An antibody Fv against a Tat pathway signal protein

The surface this antibody covered was mostly β-strand, edged by loops, with arginines and acidic residues set among small and branched hydrophobic side chains. It belonged to a Tat pathway signal protein from Alphaproteobacteria, and our sequence may be just one domain of it. Every structure and binding outcome here was computed, and none was measured at the bench.

The target: MSVAAVVALLLPQAVRAQDAPSLTLELNKLEPVAAANGAGPGCRAYLVANDPEGGPKLDALRLDLVLFGTDGVIARRIALDVGPVSPGRTQVRPFELRDVACDSLGQILVNDALICKAGGADQTDCLDRVKTTSRVSTKLVR

The starting Fv: VH: EVQLVESGAEVKKPGSSVKVSCKASGGDFRNSVFTWVRQAPGQGLEWVGGFDVIFGTANYAQKFQGRVTITADESTSTAYMELTSLTSEDTAVYYCARSDGQEPFLLDPWGQGTLVTVSS VL: DIQLTQSPSSLSASVGDRVTITCQASQDIIFLLNWYQQKPGKAPNLLIYDTSNLQTGVPSRFRGSGSGTDFTFTISSLQPEDIATYYCQQTRNKRFTFGQGTRLEIK

Predicted structure:
Amino acid sequence: MSVAAVVALLLPQAVRAQDAPSLTLELNKLEPVAAANGAGPGCRAYLVANDPEGGPKLDALRLDLVLFGTDGVIARRIALDVGPVSPGRTQVRPFELRDVACDSLGQILVNDALICKAGGADQTDCLDRVKTTSRVSTKLVR
Amino acid sequence: EVQLVESGAEVKKPGSSVKVSCKASGGDFRNSVFTWVRQAPGQGLEWVGGFDVIFGTANYAQKFQGRVTITADESTSTAYMELTSLTSEDTAVYYCARSDGQEPFLLDPWGQGTLVTVSS
Amino acid sequence: DIQLTQSPSSLSASVGDRVTITCQASQDIIFLLNWYQQKPGKAPNLLIYDTSNLQTGVPSRFRGSGSGTDFTFTISSLQPEDIATYYCQQTRNKRFTFGQGTRLEIK
């Protein structure tokens, strides 16, 4: 008794990350820091991390940020600790730029995730699911 | 000024392990990233991995994943690289380098290098 | 991983010559490229970071330029102490990679 087996050839398919963002990073505010004690004017930036869709908790997130002036020249490069990001929670991360005027900043690039952990394990795709926005004229891009 | 002194040269048999140390003096050990780069005889520089001391987190080149462990001991200001399952292809000088935690992309200074020879 | 290809693999030049070395990345790395010098028997030493910034204590005869995928390292007037192998390194992502190196000799 012969049963014809249908052999389905499964073509290899590229596995793509899901397109739905699980984390929003917002450049919320740039605050001038007055020149004082011989230092030039500075800028305090406020980065807001929010997970409105309740993705898995990020135990640690550290970003490589490249800051460009309005002239397109790199003004500063910073490794920023965003810290843990809990589902449904909004976190504000200020950081200061000494001797950089706020109105001289044209763009902030989220270049890489230097550290990204969830459930105690390193993650390789953290930036793939990050949406960036800005409430100021300075752009925040990925 | 930060200075890095590595452990002495080692001769190992295939299949064994080596642990190279890198003692730092000066600077802020806690606010550091330690990077390991190796160089086989007559060859170029090959990144092995790095370790962020504050976060206790390592990052490794794909080819060493599963065979390398990079750690640091804050109490002795010493970084370590352990490489297991050695083959003759692992014969190289192993350098450590330090970066400030805020500028982990800049490898300066470097240790003097540790020659690891793997032979039968 | 991002691959870096240096050209030439080796060169000889006379003292006082202008020396040029190139580094080509397999994908866009913006400006995130460093240059290292390794003298014979010594550890590498950082010369230039983020394309064109000289590290403290580095002589002004060393210069870097470029963007995107194409980068250039120049020594304006070669000195005898510049005998070394030079490496580019990308830092666009945390999995750093190095170029294969360029060996520079004095004729």

I'll write HC and LC for the antibody's heavy and light chains, each numbered sequentially. At the start, HC Asp52 formed a salt bridge with target Arg62, while LC Asp50, LC Thr91 and HC Phe105 gathered around target Arg77. A script chose the mutations, and each mutant was built on the running best and compared with it.

1. We began with LC L32F, in CDR-L1, where the leucine rested against target Val66 and Arg77. Predicted binding was improved, and this mutant became the running best. The phenylalanine kept both partners, and its flat ring probably covered the valine and the long arginine side chain more fully. The Fv also settled differently: HC Gln102 reached target Ile78 and the backbone of Glu96, and HC Glu103 paired with target Arg76, while contacts elsewhere, including HC Thr57 with target Lys117, disappeared. The gain may therefore not have been purely local.

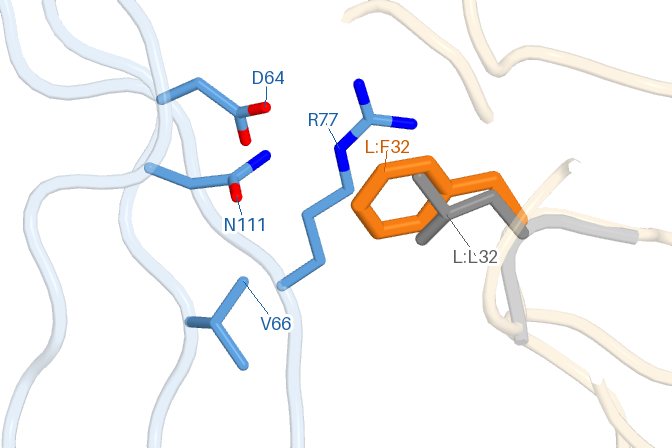
LC L32F beside target Asp64, Val66, Arg77 and Asn111, with the old binder laid onto the new pose, the old side chain gray, the new one orange and target residues blue. Each close-up shows one of several predicted models, with close polar atoms joined by dashes; the discussion ignores those that don't recur across predictions.

2. LC Y49I replaced a framework tyrosine that only grazed target Arg76. The modelled interaction got weaker, so the tyrosine stayed. Isoleucine made no lasting contact with the target, LC Phe31 lost target Val66 and Arg77, and LC Asp50 lost its hydrogen bond to the Arg77 backbone. A β-branched side chain here may have unsettled its neighbours.

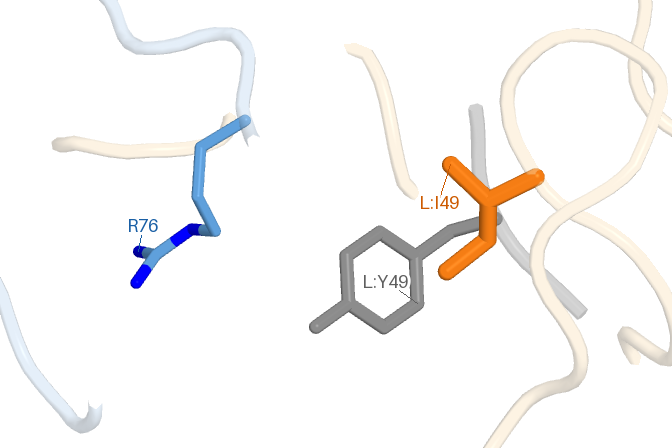
LC Y49I with target Arg76.

3. In CDR-H3, HC G101V changed a glycine lying at the fringe of target Arg62 and Ala79. This was predicted to be beneficial, and the valine was carried forward. It was just as peripheral as the glycine, and HC Phe55 and Gln102 actually let go of target Asp81 and Ile78, respectively. The contacts did not explain the gain, though valine may have restrained a flexible loop.

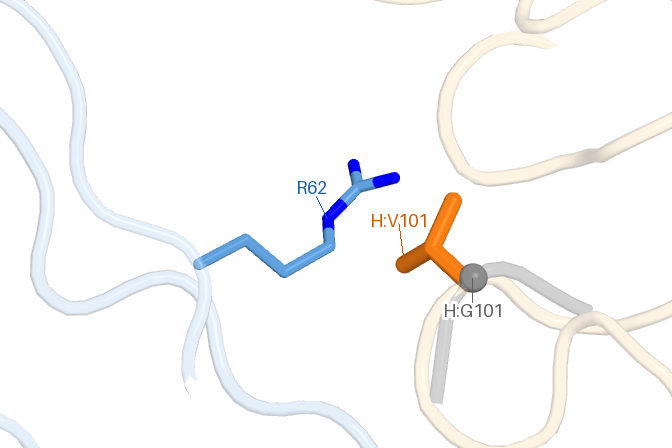
HC G101V near target Arg62.

4. Next came LC F31N, at a CDR-L1 ring that lay across target Val66, Ile74, Arg76 and Arg77. Predicted binding was reduced, and we kept the phenylalanine. Asparagine only brushed Ile74, and as the Fv repositioned, HC Glu103 lost its salt bridges to target Arg76 and Arg98. A small polar amide presumably could not cover this broad patch of nonpolar surface.

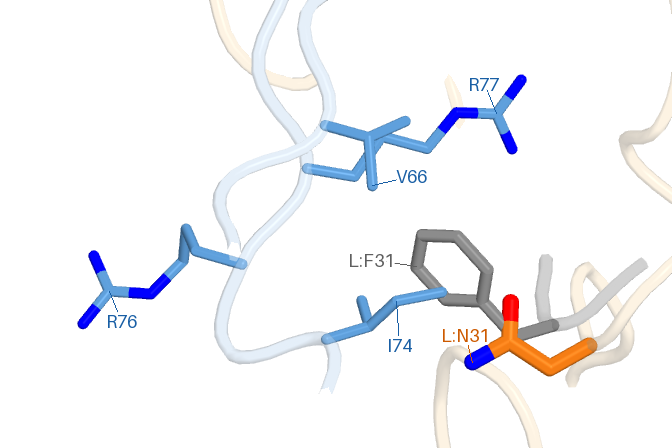
LC F31N with target Val66, Ile74, Arg76 and Arg77.

5. HC P104M altered a CDR-H3 proline that sat against target Ala79. The modelled interaction got stronger, making this the running best, now with LC L32F and HC G101V + P104M. Methionine held on to Ala79, and HC Gln102 regained target Ile78. Either the pliable hydrophobic side chain or release from proline's backbone constraint could have let the loop fit the strand better.

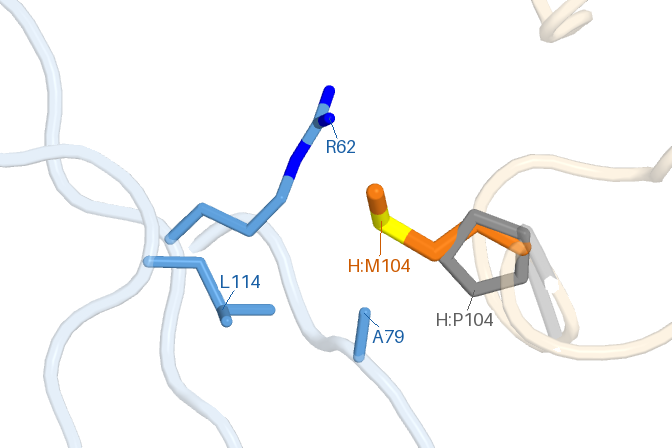
HC P104M with target Arg62, Ala79 and Leu114.

6. With HC D52Q we turned to the CDR-H2 aspartate that formed the salt bridge to target Arg62. The mutation was predicted to be strongly deleterious and was dropped. Glutamine still hydrogen-bonded to Arg62 and touched target Ile115, but the Fv moved, and HC Gln102 lost target Ile78 and its backbone pairing with Ala79. A neutral hydrogen bond seemed a poor substitute for the charge pair, although the extra length could also have mattered.

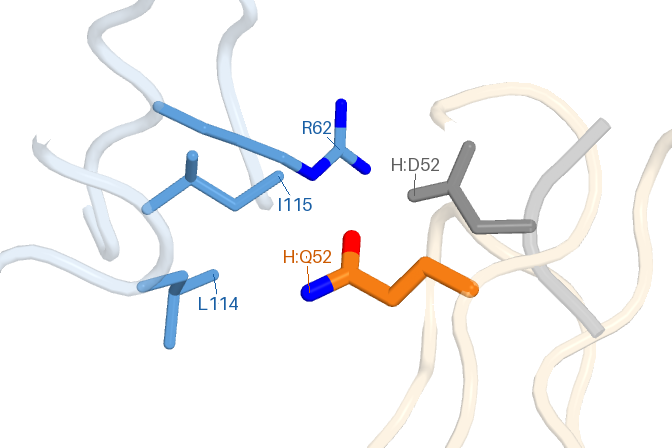
HC D52Q with target Arg62, Leu114 and Ile115.

7. LC N53D changed a CDR-L2 asparagine that hydrogen-bonded to the backbone of target Ala75. It was predicted to be harmful, and the running best stood. Aspartate made only glancing contact with Ala75, and LC Asp50 no longer nestled against target Arg77. The asparagine had probably been donating to a backbone carbonyl, which a charged aspartate cannot do.

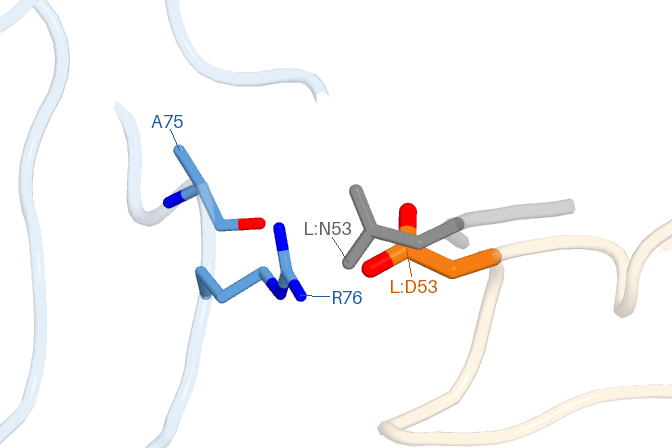
LC N53D beside target Ala75 and Arg76.

8. LC F32Y added a hydroxyl to the ring that lay against target Val66 and Arg77. Predicted binding was essentially unchanged, and phenylalanine remained. Tyrosine kept Arg77 and hydrogen-bonded to target Asn111, but gave up Val66. It looked like an even trade of a nonpolar contact for a polar one.

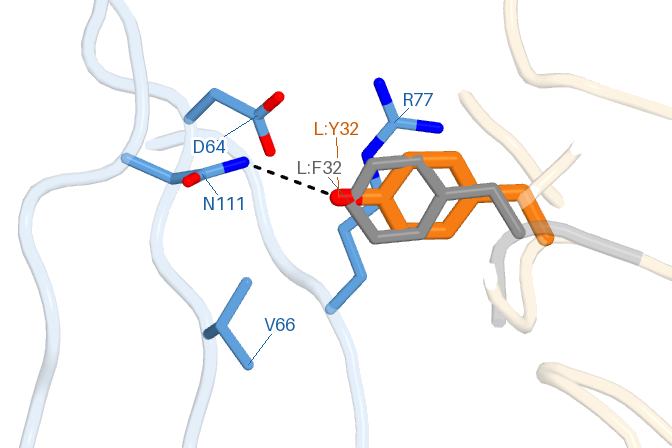
LC F32Y with target Asp64, Val66, Arg77 and Asn111.

9. HC D52N swapped the aspartate paired with target Arg62 for an amide of nearly the same shape. Predicted binding was sharply reduced, and the mutant was set aside. The complex could not be placed reliably, so I have no new contacts to describe. Since both the short and the long amide fared badly, the negative charge was most likely what mattered.

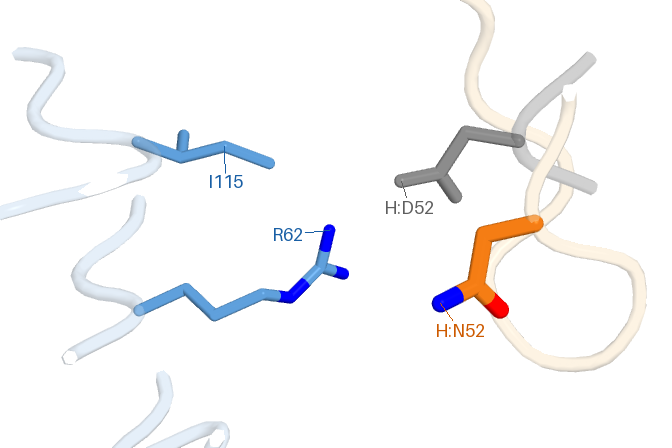
HC D52N with target Arg62 and Ile115.

10. In CDR-L3, LC F96W enlarged a ring that had no persistent contact with the target. This was predicted to be neutral and was not kept. Tryptophan did not engage the target either, which probably explains why the extra bulk made little difference.

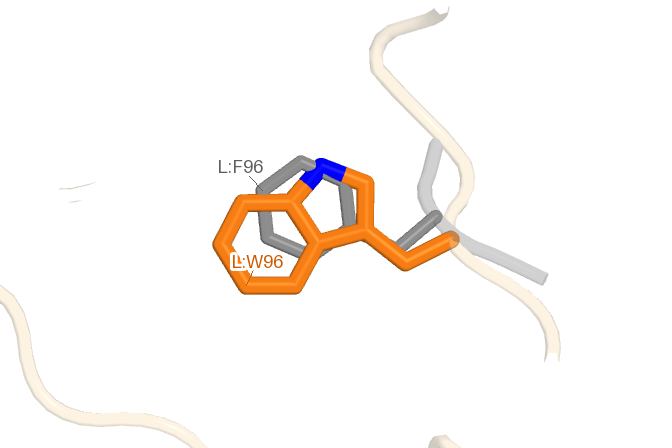
LC F96W, with no target residue close enough to be drawn.

11. LC Y49H returned to the framework tyrosine, which by now leaned on both target Arg76 and Arg98. The modelled interaction stayed about as strong, and the running best was retained. Histidine only skimmed Arg76, while HC Glu103 lost its salt bridge and LC Gln55 its hydrogen bond to Arg98. Those links to Arg98 apparently contributed little.

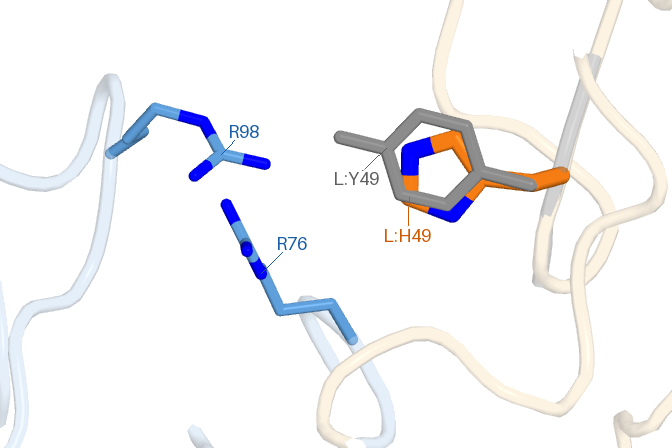
LC Y49H with target Arg76 and Arg98.

12. HC L106Q changed a CDR-H3 leucine at the outer limit of contact with target Arg98. The swap was predicted to be harmless, but with no gain it was left behind. Glutamine came only lightly against target Arg77, suggesting that this position was too marginal for polarity to count.

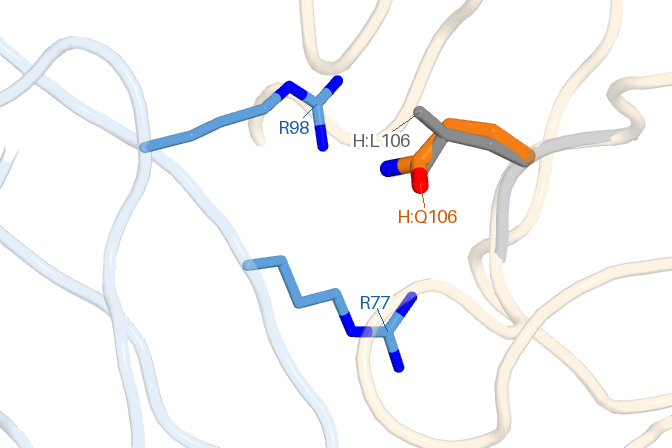
HC L106Q near target Arg77 and Arg98.

13. LC F32R put a positive charge in place of the ring covering target Val66 and Arg77. The modelled interaction got much weaker, so phenylalanine stayed. The new arginine formed a salt bridge with target Asp64, but it also lay against the like-charged Arg77, which LC Asp50 stopped leaning on. Tyrosine had also given up Val66, at no net cost, so charge repulsion was the likelier culprit.

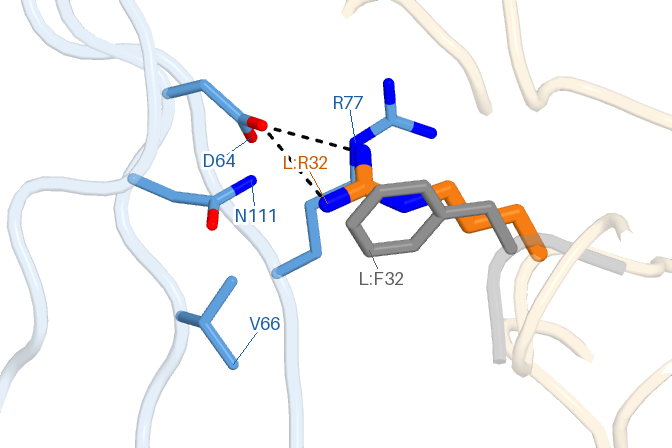
LC F32R with target Asp64, Val66, Arg77 and Asn111.

14. LC Y49E placed an acid where the tyrosine met target Arg76 and Arg98. Predicted binding was about the same, and the mutation was not adopted. Glutamate formed salt bridges with both arginines, while LC Gln55 lost its bond to Arg98. The charge pairs perhaps only repaid the lost ring contact and the cost of stripping water from the acid.

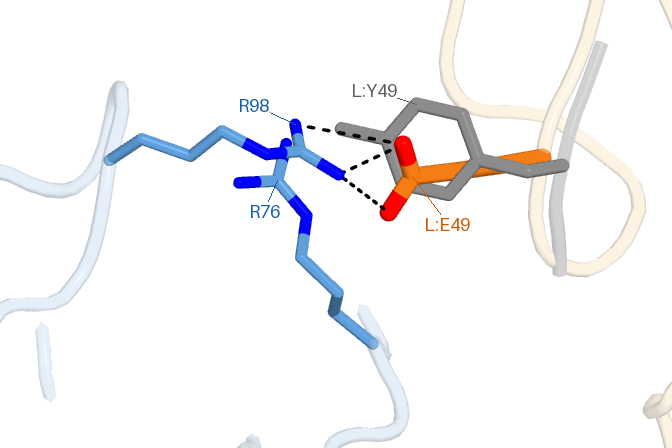
LC Y49E with target Arg76 and Arg98.

15. HC F105Y modified the CDR-H3 ring seated against target Arg77, Ile78 and Leu114. The effect on binding was predicted to be neutral, leaving the running best in place. Tyrosine stayed against Arg77 and hydrogen-bonded to it and to target Asp64, but lost Ile78 and Leu114. Again, polar gains seemed merely to balance hydrophobic losses.

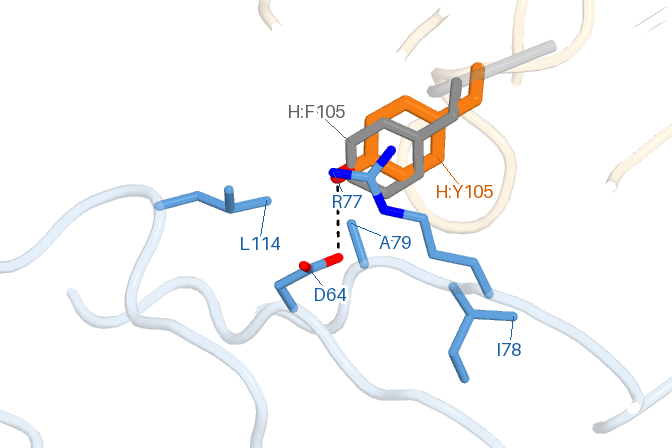
HC F105Y with target Asp64, Arg77, Ile78, Ala79 and Leu114.

The best design overall was thus the fifth mutant, carrying LC L32F and HC G101V + P104M. Its predicted binding was greatly improved over the start, and its interface was modelled with confidence.

The final Fv: VH: EVQLVESGAEVKKPGSSVKVSCKASGGDFRNSVFTWVRQAPGQGLEWVGGFDVIFGTANYAQKFQGRVTITADESTSTAYMELTSLTSEDTAVYYCARSDVQEMFLLDPWGQGTLVTVSS VL: DIQLTQSPSSLSASVGDRVTITCQASQDIIFFLNWYQQKPGKAPNLLIYDTSNLQTGVPSRFRGSGSGTDFTFTISSLQPEDIATYYCQQTRNKRFTFGQGTRLEIK

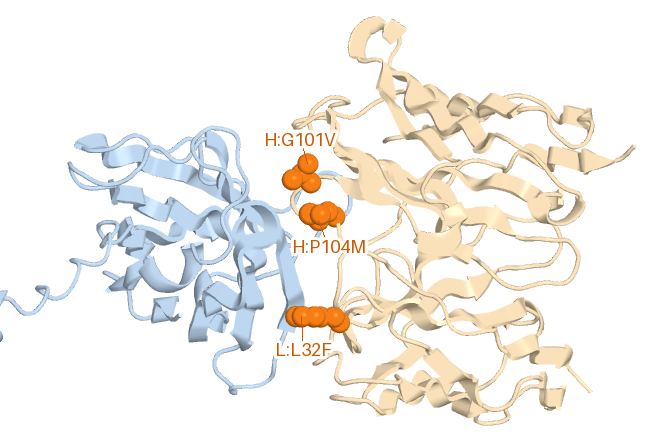
The whole final complex, with the target pale blue, the binder pale orange and the side chains that differ from the start as orange spheres.

So what did this target want from a binder? The predictions favored an acid at HC 52, facing target Arg62, and aromatic rings at LC 31 and 32, over target Val66, Ile74, Arg76 and Arg77. They favored a hydrogen-bond donor at LC 53 for the target Ala75 backbone. In CDR-H3 they preferred valine at HC 101 and methionine at HC 104, beside target Ala79, and accepted either phenylalanine or tyrosine at HC 105. LC Asp50 and Thr91 also held target Arg77, and HC Phe55 and Gln102 met target Arg62 and Ala79, respectively, but none of these was mutated.

The predictions argued against neutralizing HC 52, putting a positive charge beside target Arg77, or placing asparagine at LC 31, aspartate at LC 53 or isoleucine at LC 49. Other substitutions at LC 49, LC 96 and HC 106 made little difference. Even on this arginine-rich surface, an added salt bridge or hydrogen bond was not in itself enough to improve predicted binding.